# Nanobody edits against a Pseudonocardia carrier domain

A small, largely helical surface that mixes hydrophobic side chains with hydroxyls and carboxylates poses a chemical problem: a binder must cover the greasy parts without stranding polar groups away from water. The target here was such a surface, on the carrier domain-containing protein of Pseudonocardia sp. MH-G8, and the binder was a nanobody. All structures and binding outcomes were predicted by computer, not measured.

Target sequence: MIRRPVSEVTPVPDVHDQTLRHEDVVERLREFLVDRVIKDPGAEVDARTPLLEWGILTSLSISELIAYIRSDFGLFVPPEAVFGANFKDLGAISALVVSLQADPAARV

Starting nanobody: DVQLVESGGGSVQAGGSLRLSCAASGRSFSTVVDAWFRQAPGKEREFVVAIIQITGYTSYADSVKGRFTISVDNAKDTVYLQMNSLKPEDTAVYYCAALLDDDYSNKLQEYWGLGTQVTVSS

Predicted complex (target, then binder):
Amino acid sequence: MIRRPVSEVTPVPDVHDQTLRHEDVVERLREFLVDRVIKDPGAEVDARTPLLEWGILTSLSISELIAYIRSDFGLFVPPEAVFGANFKDLGAISALVVSLQADPAARV
Amino acid sequence: DVQLVESGGGSVQAGGSLRLSCAASGRSFSTVVDAWFRQAPGKEREFVVAIIQITGYTSYADSVKGRFTISVDNAKDTVYLQMNSLKPEDTAVYYCAALLDDDYSNKLQEYWGLGTQVTVSS
């Protein structure tokens, strides 16, 4: 079985997106989850909402999120970073993104 | 109920090769990442290689680049690690791991094998 992301996002270059602070990253990720994954504008998701434990991130939606990080932030999430606590909530994912911004090897 | 079982470990002289297998069994599942880790005596577990299933993108630890190759056979639900030009410092218990959900629960979880011993002698 070939597993593919449900959506493909074309990167749009933006000077303001080259290096973002933690809070700005959280907000972008939250908007993506609410709009594209949960698809409910009334959904209440914050930095500590347990994305794995509550089933918000599934094999499909985590794949969409990784693709979004590549397209919107210009960052490659290394496969090893998907393990552990990095994807438990938006705070953890944002910390990963911020760390990848500082890593030239992660720039796409 | 997904189980990962490693096989193919053993003893080999430096410069030799081994091929490890990691067979997944149990309920239907969807895999995001397959990986190999290793743990040498008295050391912490370290990353060896991982592959993102959807894209095929692969990341190797610097210490194994050019010598180790991961491959995936989705028809057999098996991940392989081809290890060439083995060195004594490659001696470790090798664990396969996967981030996946079974189709029953639809919750992502890390699954780990019990490990297979690789010993490389001088």

Numbering is sequential along each chain, without an antibody scheme. Every edit was made to the binder, on the running best at the time.

## V to I at position 33, A to G at position 50, I to M at position 54

In predicted binding, this variant was neither a gain nor a loss relative to the starting design. I33 in CDR1 kept valine's contacts with target P79, V82 and F83. In CDR2, M54 still met target S63, while G50, lacking a methyl group, only grazed target P79.

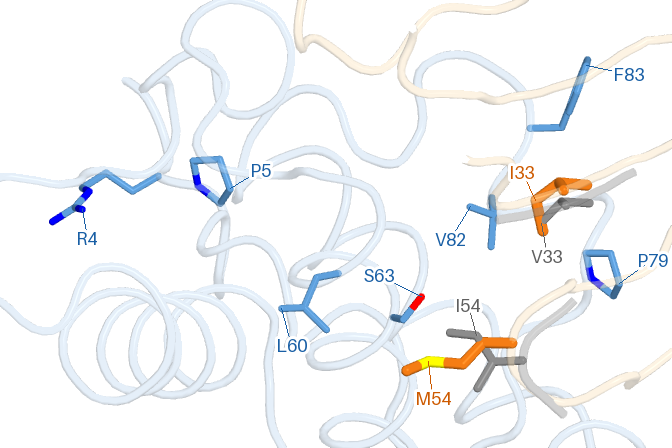
V to I at position 33 and I to M at position 54 near target S63, P79, V82 and F83, with old side chains gray, new ones orange and target residues blue. These views use one predicted model apiece and draw its polar contacts as dashes; the text goes by what most predictions agree on, which may be fewer bonds.

## V to F at position 33

The modelled interface after this edit was much less stable. Valine had sat against target P79, V82 and F83; with phenylalanine, no reliable pose emerged. Since isoleucine had fitted, the ring was probably too bulky.

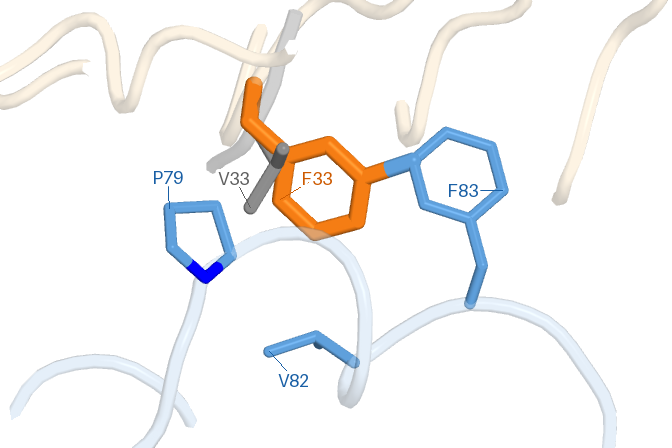
V to F at position 33, with target P79, V82 and F83.

## T to R at position 31

This edit was predicted to impair binding. Neither side chain at this CDR1 position held a steady target contact. Binder V32 lost target I62 while framework F37 gained target F83, so the effect may have been indirect.

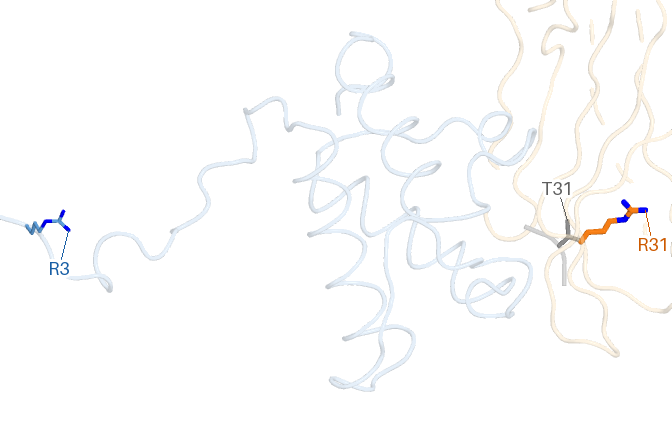
T to R at position 31, with target R3.

## F to W at position 29

The variant's predicted affinity stayed about level with the running best. Neither aromatic ring at this CDR1 position engaged the target steadily, which may explain the indifference.

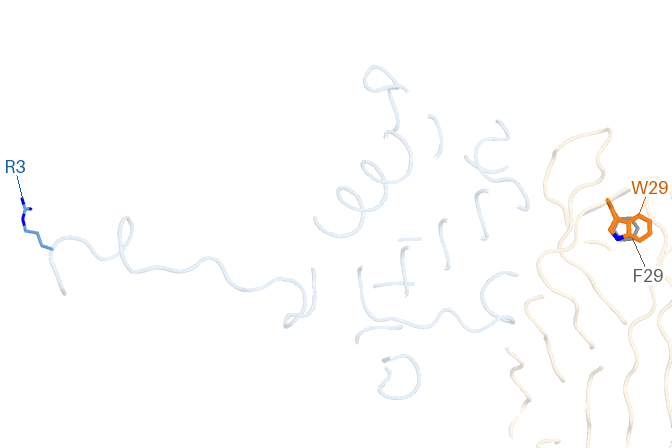
F to W at position 29, with target R3.

## I to L at position 52

In predicted binding, this edit was an improvement over the running best, and it was carried forward. Both isomers rested on target P79, and binder F37 now reached target F83. Moving the side chain's branch outward may have let CDR2 and its neighbours settle more snugly.

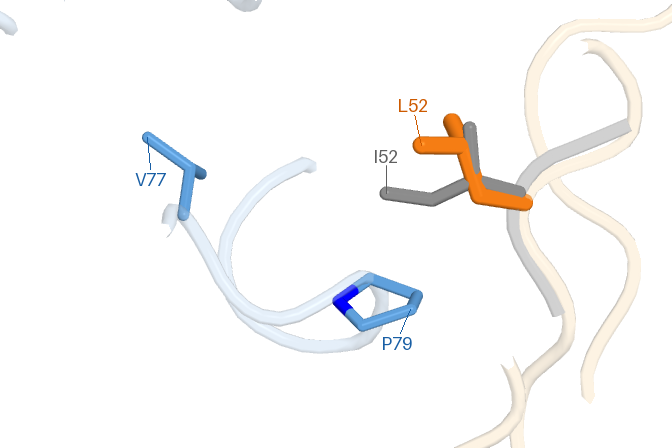
I to L at position 52, with target V77 and P79.

## S to H at position 30, A to Y at position 50, D to S at position 101

The computed interface was far less stable, with no dependable pose. Binder S30 had only brushed target S59, but A50 had lain against target P79 and E80, and D101 in CDR3 had hydrogen-bonded to target S59. Crowding by tyrosine or loss of the carboxylate could each have been responsible.

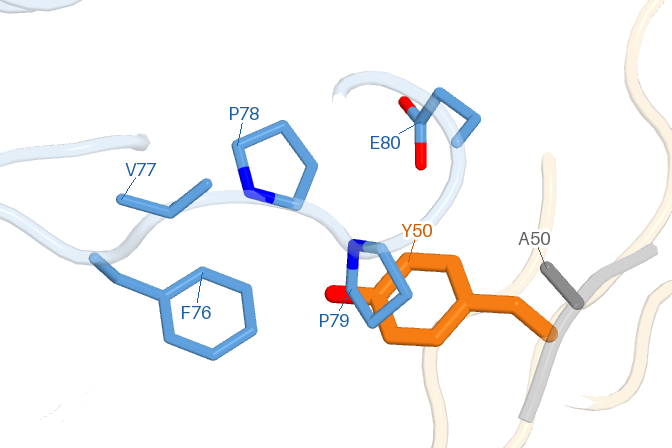
A to Y at position 50, with target F76, P79 and E80.

## D to E at position 101, N to G at position 106

This pair probably impaired binding in the model. E101 kept aspartate's hydrogen bonds to target S59, and position 106 skimmed target T58 before and after. Binder I54 gained target S63, while V32 lost target I62. Glycine may have loosened CDR3, but the contacts did not single out either edit.

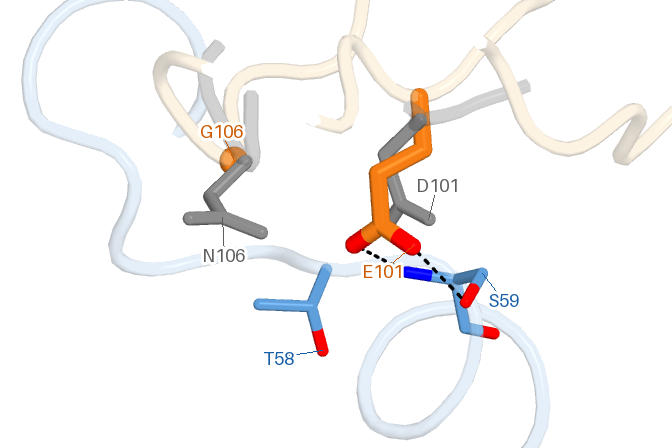
D to E at position 101 and N to G at position 106, with target T58 and S59.

## A to P at position 98, D to S at position 101

Predicted affinity sank far below the running best, and the pose shifted. P98 lost alanine's light touch on target F83, and S101 lost the bonds to target S59. Binder V33, A35 and A97 all left F83, and new contacts with target I62, S63 and I66 evidently did not compensate. Proline may have distorted CDR3, or serine may have failed to anchor it.

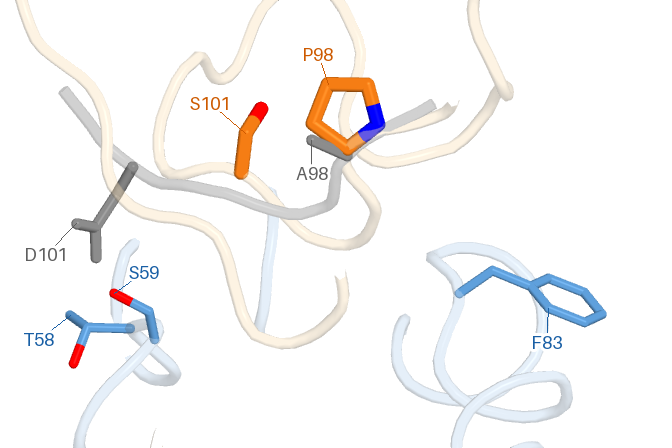
A to P at position 98 and D to S at position 101, with target T58, S59 and F83.

## T to L at position 55

In computed binding, this edit was a step up from the running best and was kept. Threonine had made no steady contact, whereas leucine reached from CDR2 to target I66 and A67, plausibly burying more nonpolar helix surface. Binder L52 also gained target I66 and I54 gained target S63, though binder S59 left target P79.

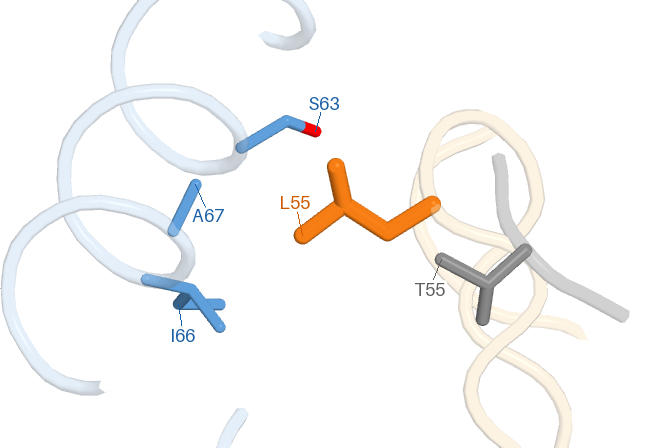
T to L at position 55, with target S63, I66 and A67.

## Y to H at position 57

The modelled interface was about as stable as before. Tyrosine in CDR2 had covered target I66, F76 and P79, while the smaller histidine kept only F76. The wider coverage apparently added little.

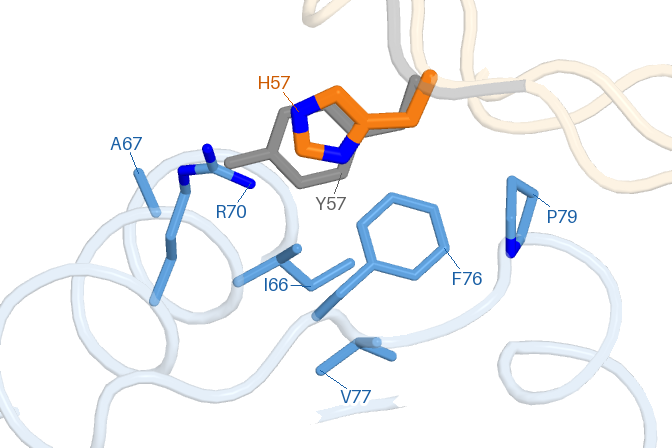
Y to H at position 57, with target I66, F76 and P79.

## A to N at position 50, I to V at position 51

These CDR2 edits were predicted to impair binding severely, leaving no trustworthy pose. A50 had fitted against target P79 and E80, while I51 had scarcely met P79. As with tyrosine earlier, a larger residue at 50 may have lacked room, though neither was tested alone.

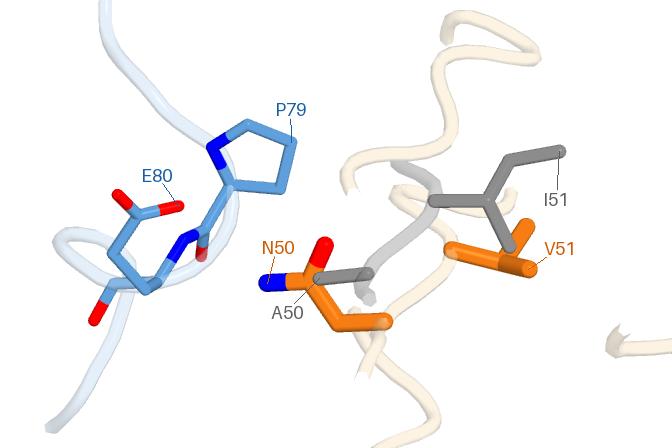
A to N at position 50 and I to V at position 51, with target P79 and E80.

## T to I at position 58, L to V at position 99

Predicted affinity rose above the running best, and both edits were carried forward. Binder position 58 remained marginal to target F76 and P79. In CDR3, leucine had touched target V82, whereas V99 met both V82 and F83. Framework W112 also gained F83, although D101 packed less against target S59. Closer enclosure of the F83 ring was a plausible explanation.

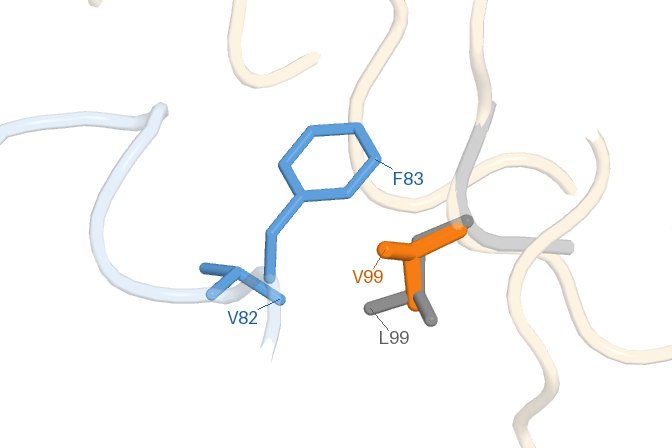
L to V at position 99, with target V82 and F83.

## Y to V at position 57, I to F at position 58, K to V at position 107

In predicted binding, this variant neither gained nor lost ground. V57 retained target F76 and P79 but not I66, and F58 stayed peripheral. In CDR3, V107 gave up lysine's hydrogen bond to the target E53 backbone, and binder A50 lost target E80. These contacts seemed dispensable.

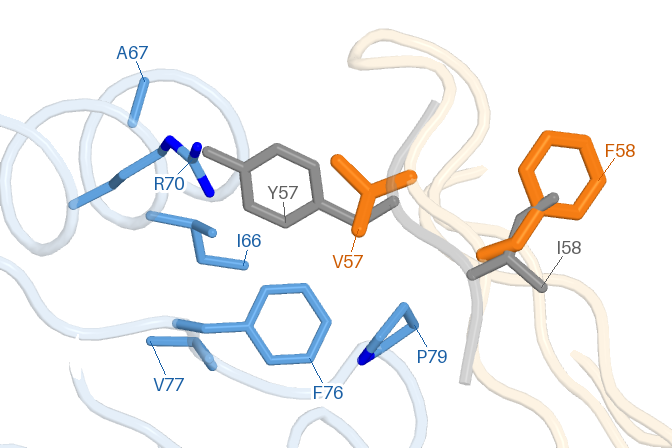
Y to V at position 57 and I to F at position 58, with target I66, F76 and P79.

## V to A at position 32, D to E at position 101, K to L at position 107

The modelled interface was plausibly more stable, and this variant became the running best. A32 kept target S59 but released I62. Aspartate had by now bonded only to the target S59 backbone; the longer E101 added a bond to its hydroxyl and packed against target T58 and S59. L107 traded the E53 bond for glancing contact with target L52 through G55. Binder I54 gained target L60, and L55 gained target S63. Glutamate had also appeared in a poorer variant, so the credit belonged to the combination.

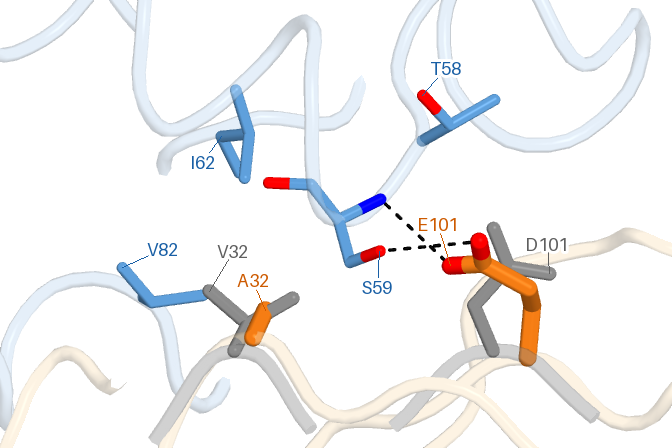
V to A at position 32 and D to E at position 101, with target T58, S59 and I62.

## S to D at position 30

This edit probably made no difference to modelled binding. Both residues only skirted target S59, so the added CDR1 charge presumably stayed in water.

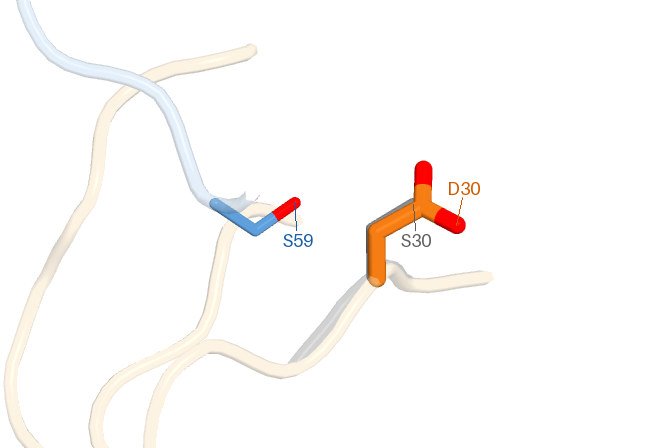
S to D at position 30, with target S59.

## L to I at position 52, I to E at position 54, L to I at position 55

Computed affinity stayed about level with the running best. I52 kept target P79 but lost I66, which I55 picked up in place of A67. E54 retained target S63 but lost L60. Binder S59 regained target P79, while L108 lost target L57. The CDR2 residues appeared able to share out the helix contacts differently.

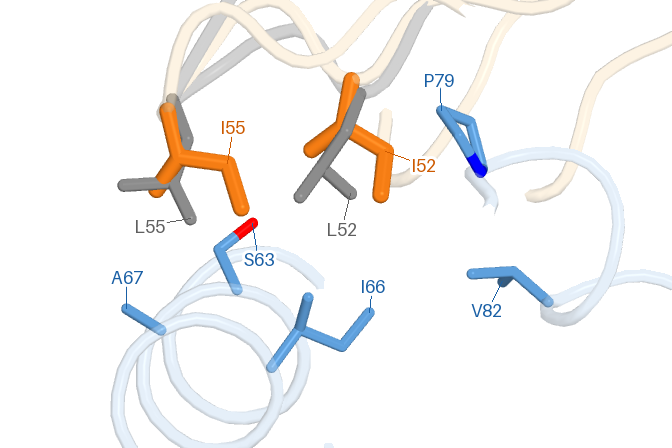
L to I at positions 52 and 55, with target S63, I66, A67 and P79.

## S to T at position 30, I to L at position 51, Y to S at position 57

In predicted binding, these edits were neither a gain nor a loss. T30 and L51 stayed at the fringes of target S59 and P79, respectively. S57 lost target I66 but kept F76, again suggesting that no ring was needed here.

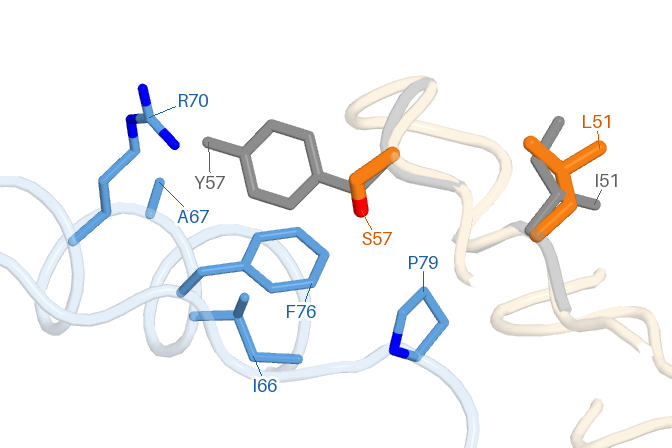
I to L at position 51 and Y to S at position 57, with target I66, F76 and P79.

## T to I at position 31, I to M at position 54, I to T at position 58

The predicted interface was roughly as stable as before. M54 added target S59 to its contacts with L60 and S63, while binder L55 lost S63. Binder positions 31 and 58 remained marginal. Restoring threonine at 58 without evident cost hinted that V99 had driven the earlier paired gain.

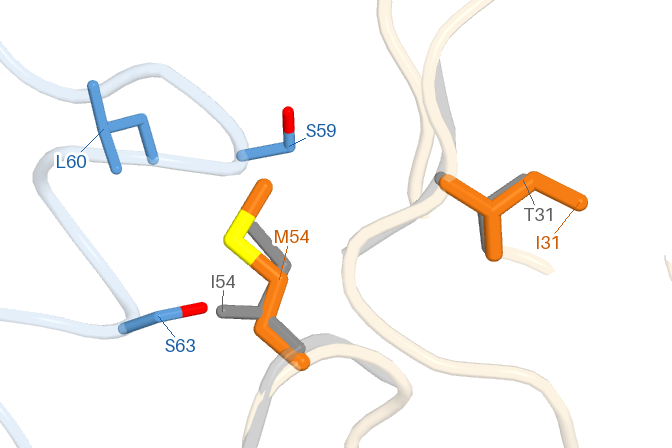
T to I at position 31 and I to M at position 54, with target S59, L60 and S63.

## The overall best

The best design carried A32, L52, L55, I58, V99, E101 and L107. Its predicted binding was far better than the start's, and its interface was modelled with confidence.

Final sequence: DVQLVESGGGSVQAGGSLRLSCAASGRSFSTAVDAWFRQAPGKEREFVVAILQILGYISYADSVKGRFTISVDNAKDTVYLQMNSLKPEDTAVYYCAAVLEDDYSNLLQEYWGLGTQVTVSS

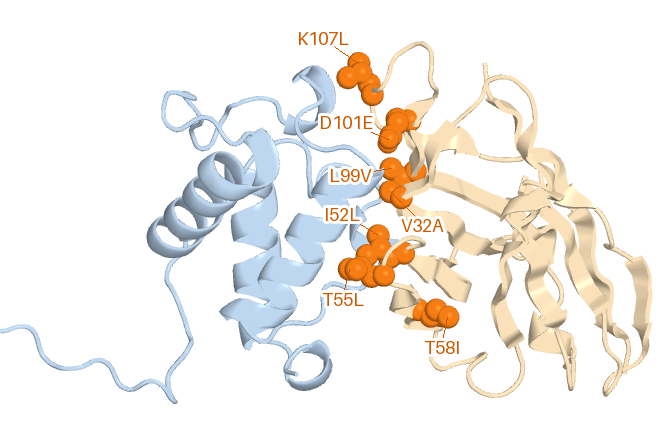
The final complex, with the target pale blue, the binder pale orange and side chains that differ from the start as orange spheres.

## What this target wants

The predictions favored nonpolar enclosure of target P79, V82 and F83. Binder V33 met this whole patch, with A35, F37, A97, V99 and W112 around F83. Compact aliphatic residues suited 33 and 99, and alanine or glycine suited 50. Leucines at 52 and 55, covering target P79 and the S63 to A67 helix, each improved predicted binding alone, although isoleucines served in a later combination.

The favored designs also kept a carboxylate at 101 for target S59, with L108 against the neighbouring hydrophobic residues. Binder S59 and E110 supplied hydrogen bonds to target E80 and the G84 backbone. Binder positions 30, 54, 57, 58 and 107 accepted varied chemistry.

The predictions argued against phenylalanine at 33 and arginine at 31. Larger residues at 50, proline at 98, serine at 101 and glycine at 106 were also suspect, though each was seen only alongside other edits.